# Shaping a helical minibinder against YtxJ

The binding site on YtxJ, a bacillithiol system redox-active protein from the Chryseobacterium group, poses a problem of mixed chemistry. Aromatic and aliphatic side chains lie beside serines, histidines, charged residues and exposed backbone. Covering the nonpolar groups is generally favorable, but polar groups that lose their water need new partners.

Target sequence: MGFLDQFFGNSDTTENEKTSWQDLESVDEYRQALLHSFEKPVLFFKHSTTCFISKAVKKNLEKQISQSEDKHKVDLYYLDLLHFRPISNLMANDLNVSHQSPQAILIKNGEVKYNASHENIDFQNVVQALK

Starting binder, 71 residues: NQAQYRALLKKIDAQYARFYAAYRNGDGDEKLILNQMEENRLERAYAMEMYKKEIAREAASGKSGKKSKQQ

Folding the sequences together gives this model.
């Protein structure tokens, strides 16, 4: 019932299908993803691999994506906040959004359409923001 | 429930202590360790806020009079 149940006990553990993330490991890859948003919406997911909440949020998001009939409407990009922190700093400046961890940012035509962190990250809301 | 938040905070704090020890001892990639410590501090701040909200929620709900077991 509570927020923590999705992270510790009553959360569904889904390892059945791997989400096809495109890794952002350079400034050039980030800039290409932004340009790509003029052709197809892109979702940036910022994640810290050692954080307990971030790990649980990633599992839940991947479950939601795997169950969504709309998952192909957006291209998925993953940012490792421990190894590639400067890219997150560029996002904050470029997109005028505060750094959060974990954080999901939807870009369409170069504009932020959705920005959420922690338990507020919800793929159905990402899809709704595409409308 | 509150107990789950206390357990989470304990895990976060234990993790910070390990990162800090590695930092002090020069054990590993310093830049990576500093990023780990910063992300840990951000997570702790968020977890503490959620813990405070859970305390307030249970106080407001009259939890002692409710049999829901929705802890």
């Amino acid at each position: 019932m509570g927020f923590l149940d999705q992270f510790f006990g009553n959360s569904d553990t889904t390892e059945n299908e791997k989400t096809s993330w495109q890794d952002l490991e350079s400034v050039d890859e980030y800039r290409q993803a932004l340009l790509h948003s003029f052709e197809k919406p892109v979702l940036f997911f910022k994640h810290s691999t050692t954080c307990f909440i971030s790990k649980a949020v990633k599992k839940n998001l991947e479950k939601q994506i795997s169950q969504s009939e709309d998952k192909h409407k957006v291209d998925l990009y993953y940012l490792d906040l421990l190894h590639f922190r400067p890219i997150s700093n560029l996002m904050a400046n470029d997109l005028n959004v505060s750094h959060q961890s974990p954080q999901a940012i939807l870009i369409k035509n170069g504009e932020v359409k959705y920005n959420a962190s922690h338990e507020n990250i919800d793929f159905q809301n990402v899809v709704q923001a595409l409308k | 429930n509150q107990a789950q938040y206390r357990a989470l905070l304990k895990k976060i704090d234990a993790q910070y202590a390990r990162f800090y020890a590695a930092y002090r001892n020069g054990d590993g990639d310093e830049k990576l360790i500093l990023n780990q410590m910063e992300e840990n501090r951000l997570e702790r701040a968020y977890a503490m806020e959620m813990y405070k909200k859970e305390i307030a929620r249970e106080a407001a709900s009259g939890k002692s009079g409710k049999k829901s077991k929705q802890q």

All structures and binding outcomes here are computed, and none has been measured.

The binder meets the site with two helices. Each round mutates the baseline, meaning the best design so far, and is judged against it. Target residues are labelled as such, and all others belong to the binder.

## Round 1: Q4V/L8D/L32I

Introduce Q4V/L8D/L32I and predicted binding declines. On helix 1, Q4 rests against target L4, and L8 against target F8, F52 and I53. Neither V4 nor D8 holds a lasting contact. On helix 2, I32 keeps target H83 but loses target L82. Placing a carboxylate against a nonpolar patch is a likely cost, although the three mutations are not separated. The starting design remains the baseline.

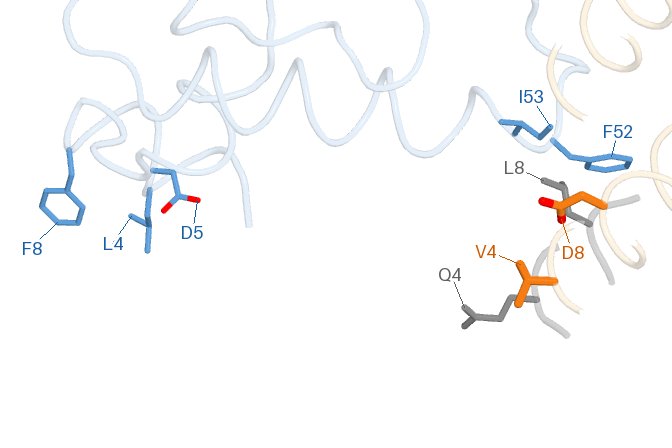
L8D and Q4V near target L4, F8, F52 and I53, with old side chains in gray, new ones in orange and target residues in blue. These views use one predicted model apiece and draw its polar contacts as dashes; the text counts only contacts that most of the models share.

## Round 2: Y5K/E43K

Y5K/E43K is estimated to diminish binding greatly. In the baseline, Y5 covers target F3 and L4, while E43 on helix 2 hydrogen-bonds to the backbone of target F52 and I53. The variant cannot be placed reliably on the target. Lysine offers neither an aromatic face nor an acceptor for backbone amides, so either mutation could be responsible. Both are dropped.

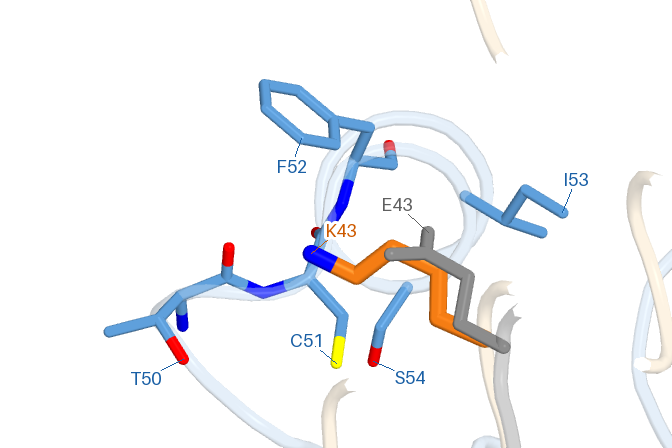
E43K laid onto the earlier design's pose, beside target C51, F52 and I53.

## Round 3: Q15N/L42M

The predicted effect of Q15N/L42M on binding is favorable. On helix 1, the shorter N15 keeps the hydrogen bond to the backbone of target T50 and the contact with target F52, though it no longer packs against that threonine. On helix 2, L42 only grazes target H99, whereas M42 settles against it, perhaps because an unbranched chain reaches farther. Both mutations enter the baseline.

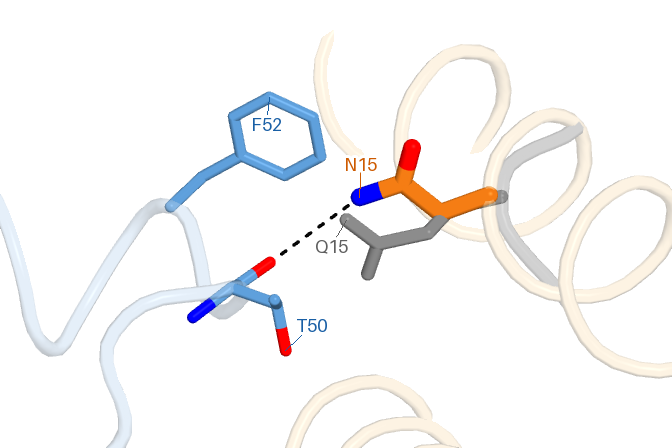
Q15N beside target T50 and F52.

## Round 4: I12L/E39H

I12L/E39H is flagged for a possible large loss of predicted affinity. In the baseline, I12 touches target F52. E39, on helix 2, nestles among target S48, L81 and L82, forming a salt bridge with target R85 and a hydrogen bond with target S101. No dependable arrangement emerges for the variant. A mostly neutral histidine probably cannot replace that carboxylate, though I12L may contribute. The baseline stands.

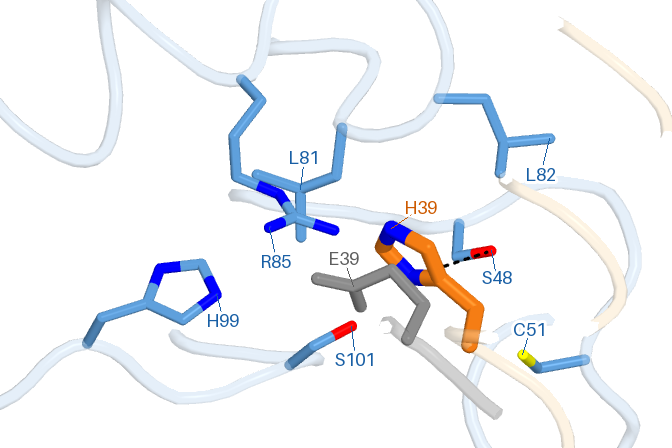
E39H among target S48, L81, L82, R85 and S101.

## Round 5: E39Y/A47V

Following E39Y/A47V, computed affinity decreases sharply from the baseline. Y39 hydrogen-bonds to target R85 and the backbone of target L81, but has no charge for a salt bridge. V47 packs against target I53, which A47 scarcely reaches. Elsewhere, E38 pairs with target R85, while N15 and F19 lose their hold on target T50. The bulky tyrosine may be unsettling the interface. Neither mutation is carried forward from this round.

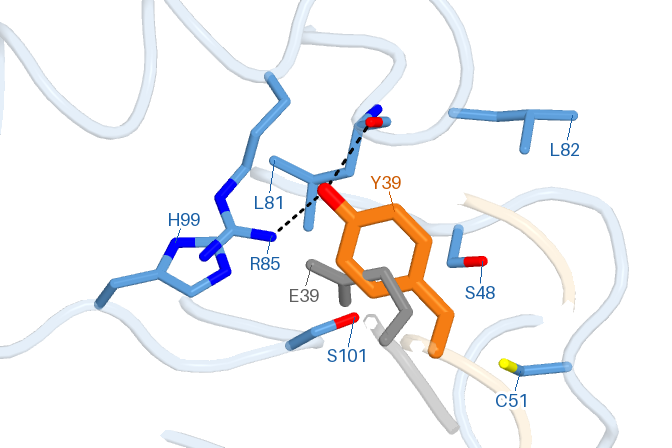
E39Y with target S48, L81, L82 and R85.

## Round 6: I12D/M42F/A47L

Introduce I12D/M42F/A47L and the result is a steep decline in predicted binding. D12 still meets target F52, F42 still meets target H99, and L47 gains packing against target I53. However, N15 loses both target F52 and its hydrogen bond to target T50. New polar contacts from E38 and E39 do not compensate. One plausible cost is stripping water from D12 beside an aromatic ring. The baseline is unchanged.

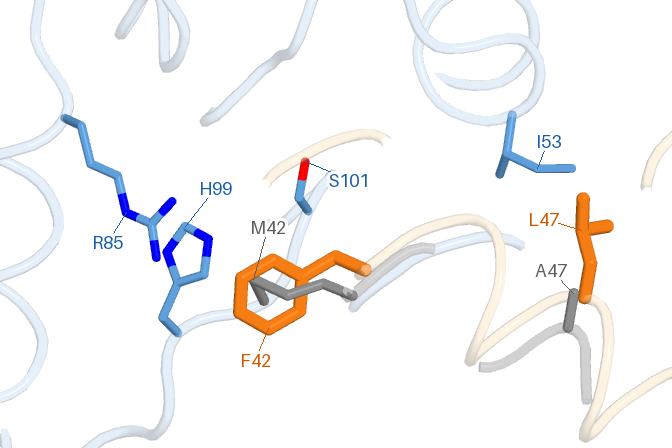
M42F and A47L near target I53 and H99.

## Round 7: K11E/E39R

Binding is estimated to fall heavily with K11E/E39R. In the baseline, K11 lies along target F52 and E39 pairs with target R85. Both charges are now reversed, and the variant finds no convincing position. Repulsion between R39 and target R85 is a reasonable explanation, although K11E is not tested alone. The pair is discarded.

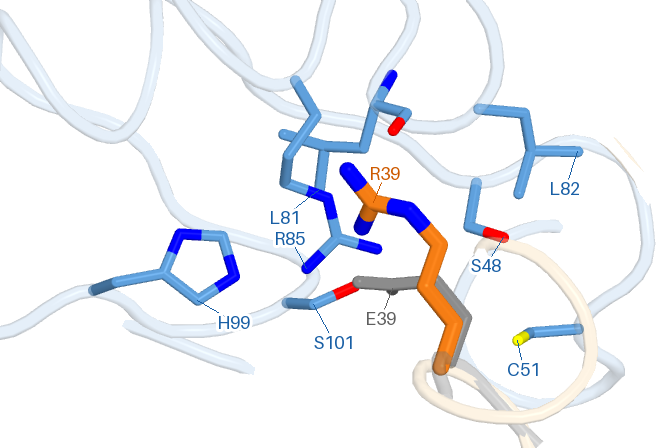
E39R laid onto the earlier design's pose, near target S48, R85 and S101.

## Round 8: L32V/Q36M/M50Q

L32V/Q36M/M50Q has a favorable computed effect on binding. All three lie on helix 2. Q36 contacts only target L82, whereas M36 spans target T50 and L82. V32 gives up that leucine but keeps target H83, and Q50 brushes target F3 and E119 where M50 brushed only the latter.

Elsewhere, E39 gains a hydrogen bond to target S48, N35 meets target R85, and Y46 meets target F3. The nonpolar M36 may help seat the helix, but the gain belongs to the set, and all three join the baseline.

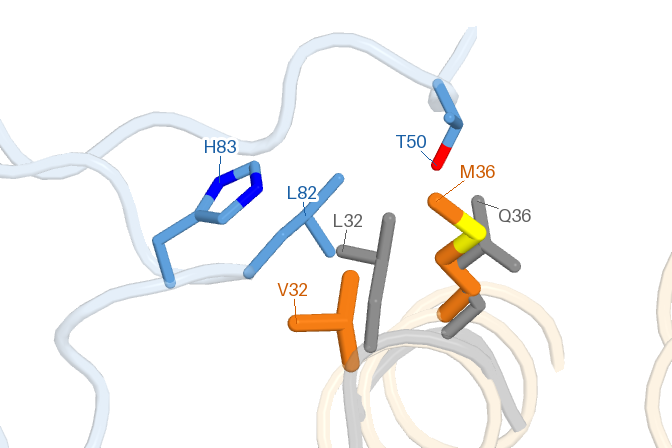
L32V and Q36M beside target T50, L82 and H83.

## Round 9: G65S/K66S/K67S

The prediction marks G65S/K66S/K67S as roughly neutral for affinity. These residues sit in a loop near the binder's C-terminus and make no persistent target contact before or after mutation, which probably explains why removing two positive charges matters so little. The serines are not adopted.

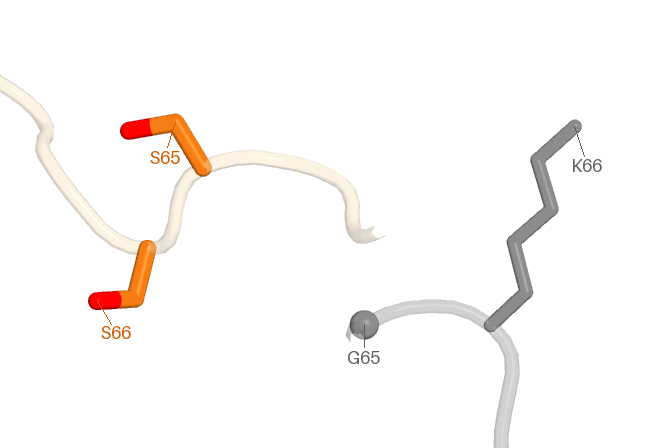
G65S and K66S, with the old binder laid onto the new pose and no target residue close enough to draw.

## Round 10: E39I/E43L

Relative to the baseline, predicted affinity after E39I/E43L decreases greatly. The binder adopts a different pose, with I39 against target L34 and D94, and L43 against target L34, L35 and F38. Neither side chain can reproduce the glutamates' hydrogen bonds or salt bridge. The move suggests that these directional interactions help specify where the binder sits. Both glutamates stay.

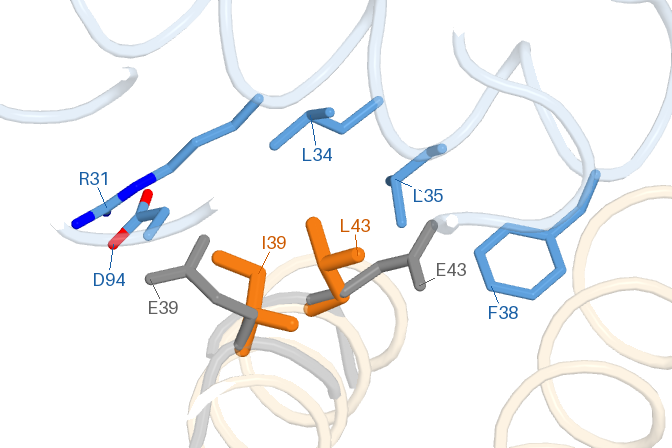
E39I and E43L near target L34, L35, F38 and D94, with the old binder laid onto the new pose.

## Round 11: K11Q/E43L

Introduce K11Q/E43L and expected binding drops steeply. The baseline has K11 against target F52 and E43 bonded to the backbone of target F52 and I53, but the variant's placement is uncertain even with E39 intact. Those target residues begin a helix, where free amide groups typically welcome a carboxylate. Leucine presumably leaves them unsatisfied, though K11Q may share the blame. Neither is kept.

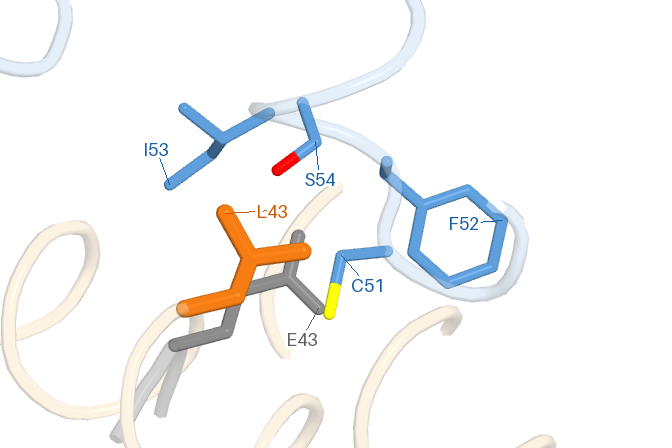
E43L laid onto the earlier design's pose, beside target C51, F52, I53 and S54.

## Round 12: K31Q/A47V

K31Q/A47V is estimated to boost binding. Position 31 has no stable target contact as either residue. Farther along helix 2, valine turns the glancing contact of A47 with target I53 into packing. E38 gains a salt bridge to target R85, while Q4 loses target F8 and N15 loses its hydrogen bond to target T50.

Added nonpolar contact is the likelier cause, although K31Q could act indirectly. The result also points to E39Y as the main liability in round 5. Q31 and V47 both enter the baseline.

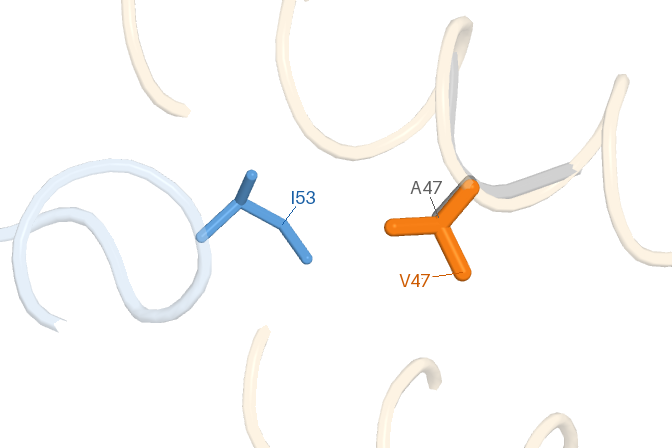
A47V beside target I53.

## Round 13: F19T/Q50V

The modelled effect of F19T/Q50V on binding is strongly unfavorable. F19 on helix 1 covers target T50, a contact the smaller T19 does not sustain. V50 packs against target F3, as Q50 does in the current baseline. N15 regains its backbone hydrogen bond, but E38, E39 and Y46 lose their respective links to target R85, S48 (the hydrogen bond) and I53. Removing the ring may loosen the wider fit. Both mutations are rejected.

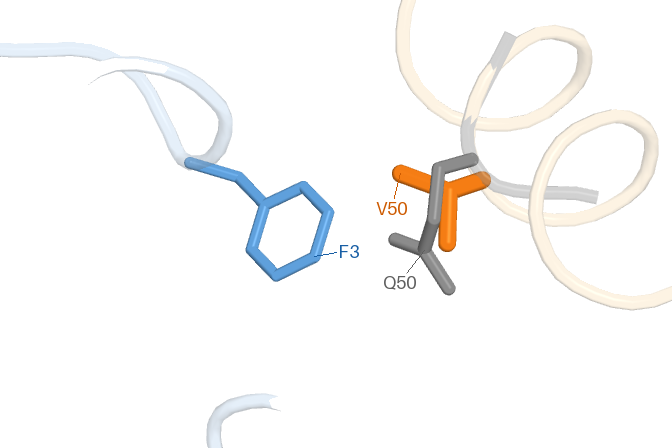
Q50V beside target F3.

## Round 14: Q4Y/F19L/E39A

Q4Y/F19L/E39A is flagged for a possible severe loss of computed affinity. In the baseline, Q4 only skims target L4 and D5, and F19 covers target T50. E39 now hydrogen-bonds to target S48, H99 and S101 as well as pairing with target R85. The variant has no trustworthy pose. Alanine can make none of those polar interactions, so E39A is the leading suspect. The baseline holds.

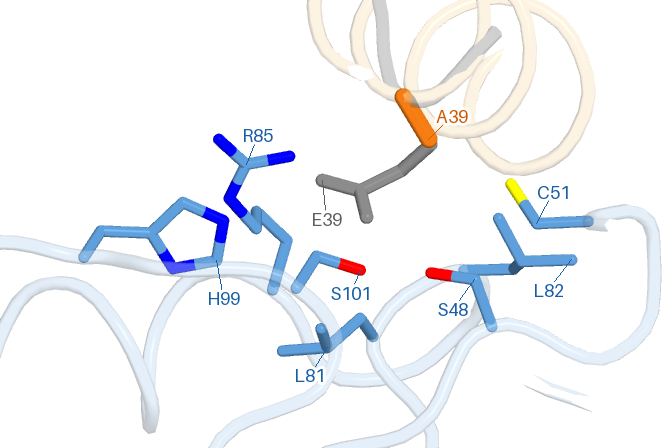
E39A laid onto the earlier design's pose, among target S48, R85, H99 and S101.

## Round 15: E38D/E58D

Following E38D/E58D, predicted affinity is maintained at about the baseline level. D38 preserves the salt bridge with target R85 despite being one methylene shorter, and position 58 has no regular target contact in either form. E39 loses its hydrogen bond to target S48 with little apparent cost. Position 38 seems to accept either acid, but the baseline keeps its glutamates.

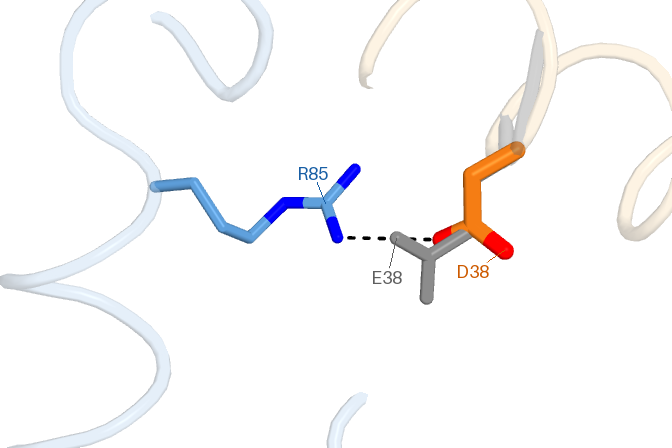
E38D beside target R85.

## Round 16: L8Y/E43P/Y46R

Introduce L8Y/E43P/Y46R and predicted binding declines sharply. In the baseline, L8 fits among target L4, F8 and F52, and E43 holds the target backbone. Y46 lies against target F3, I53 and H118 while hydrogen-bonding to target E119. No reliable complex emerges, so contacts cannot apportion the loss. Proline removes the carboxylate and may distort helix 2, while Y8 could crowd its patch and R46 brings charge near nonpolar groups. None is retained.

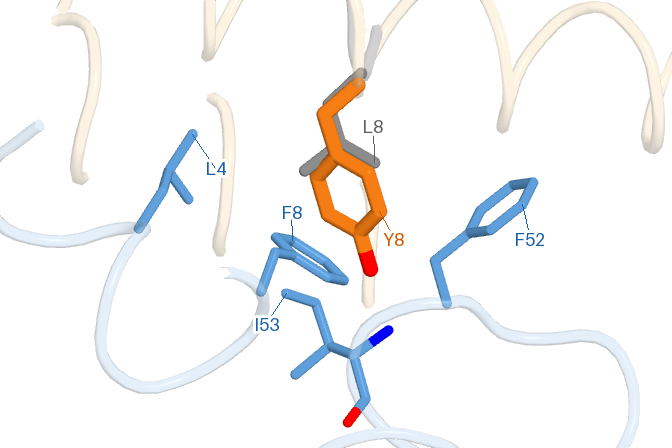
L8Y laid onto the earlier design's pose, near target L4, F8, F52 and I53.

## Round 17: Y5L/I12F/V47E

Y5L/I12F/V47E is estimated to weaken binding greatly. Y5, I12 and V47 rest against target L4, F52 and I53, respectively, and the variant cannot be positioned with confidence. E47 would put a charge against isoleucine, and F12 may be too bulky, but the individual effects are unresolved. The baseline stays as it is.

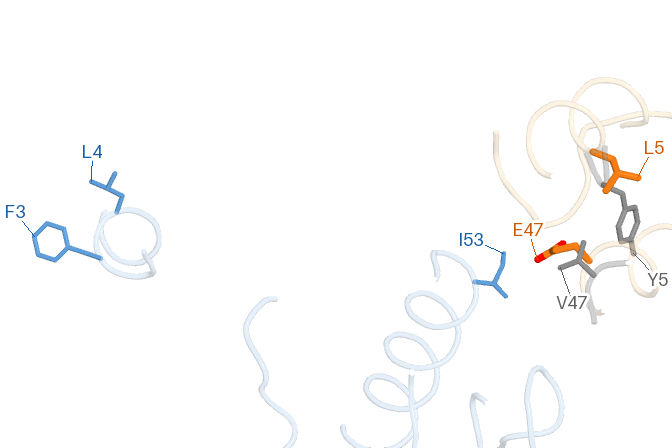
Y5L and V47E near target F3, L4 and I53.

## What this target wants from a binder

The best design is the baseline set in round 12. It carries Q15N/K31Q/L32V/Q36M/L42M/A47V/M50Q and is predicted to bind far better than the start, with a confidently modelled interface.

Final sequence: NQAQYRALLKKIDANYARFYAAYRNGDGDEQVILNMMEENRMERAYVMEQYKKEIAREAASGKSGKKSKQQ

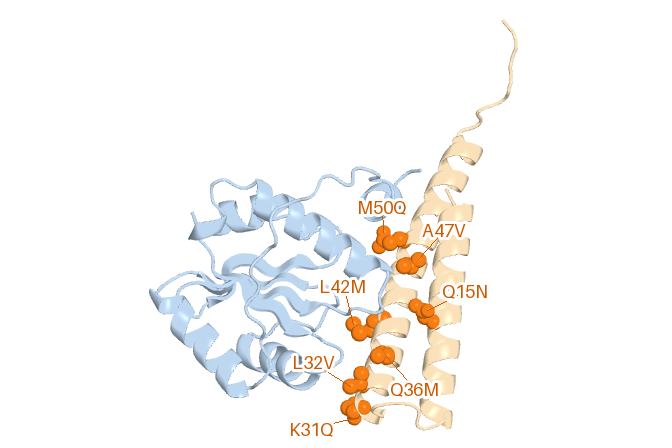
The whole final complex, with the target in pale blue, the binder in pale orange and side chains that differ from the start as orange spheres.

The predictions favor two glutamates on helix 2. E39 pairs with target R85 and hydrogen-bonds to target S48, H99 and S101, while E43 engages the backbone of target F52 and I53. Every variant replacing either fares far worse, although each carries more than one mutation. Nearby, either acid at position 38 can also pair with target R85.

Around these anchors, the predictions favor close, largely nonpolar packing. On helix 1, Y5, L8, K11, I12 and N15 together cover target L4, F8 and F52, and the ring of F19 covers target T50. On helix 2, Y46 combines packing with a hydrogen bond to target E119. The predicted gains accompany modest hydrophobic side chains that extend contact: M36 across target T50 and L82, M42 against target H99, and V47 against target I53.

The patterns to avoid, each inferred from combined mutations, are replacing either anchor, removing the ring at position 19, and putting acids at positions 8, 12 or 47. On this target, the predictions favor a carboxylate where a cation or hydrogen-bond donor awaits it, and well-fitted hydrocarbon over the nonpolar patches.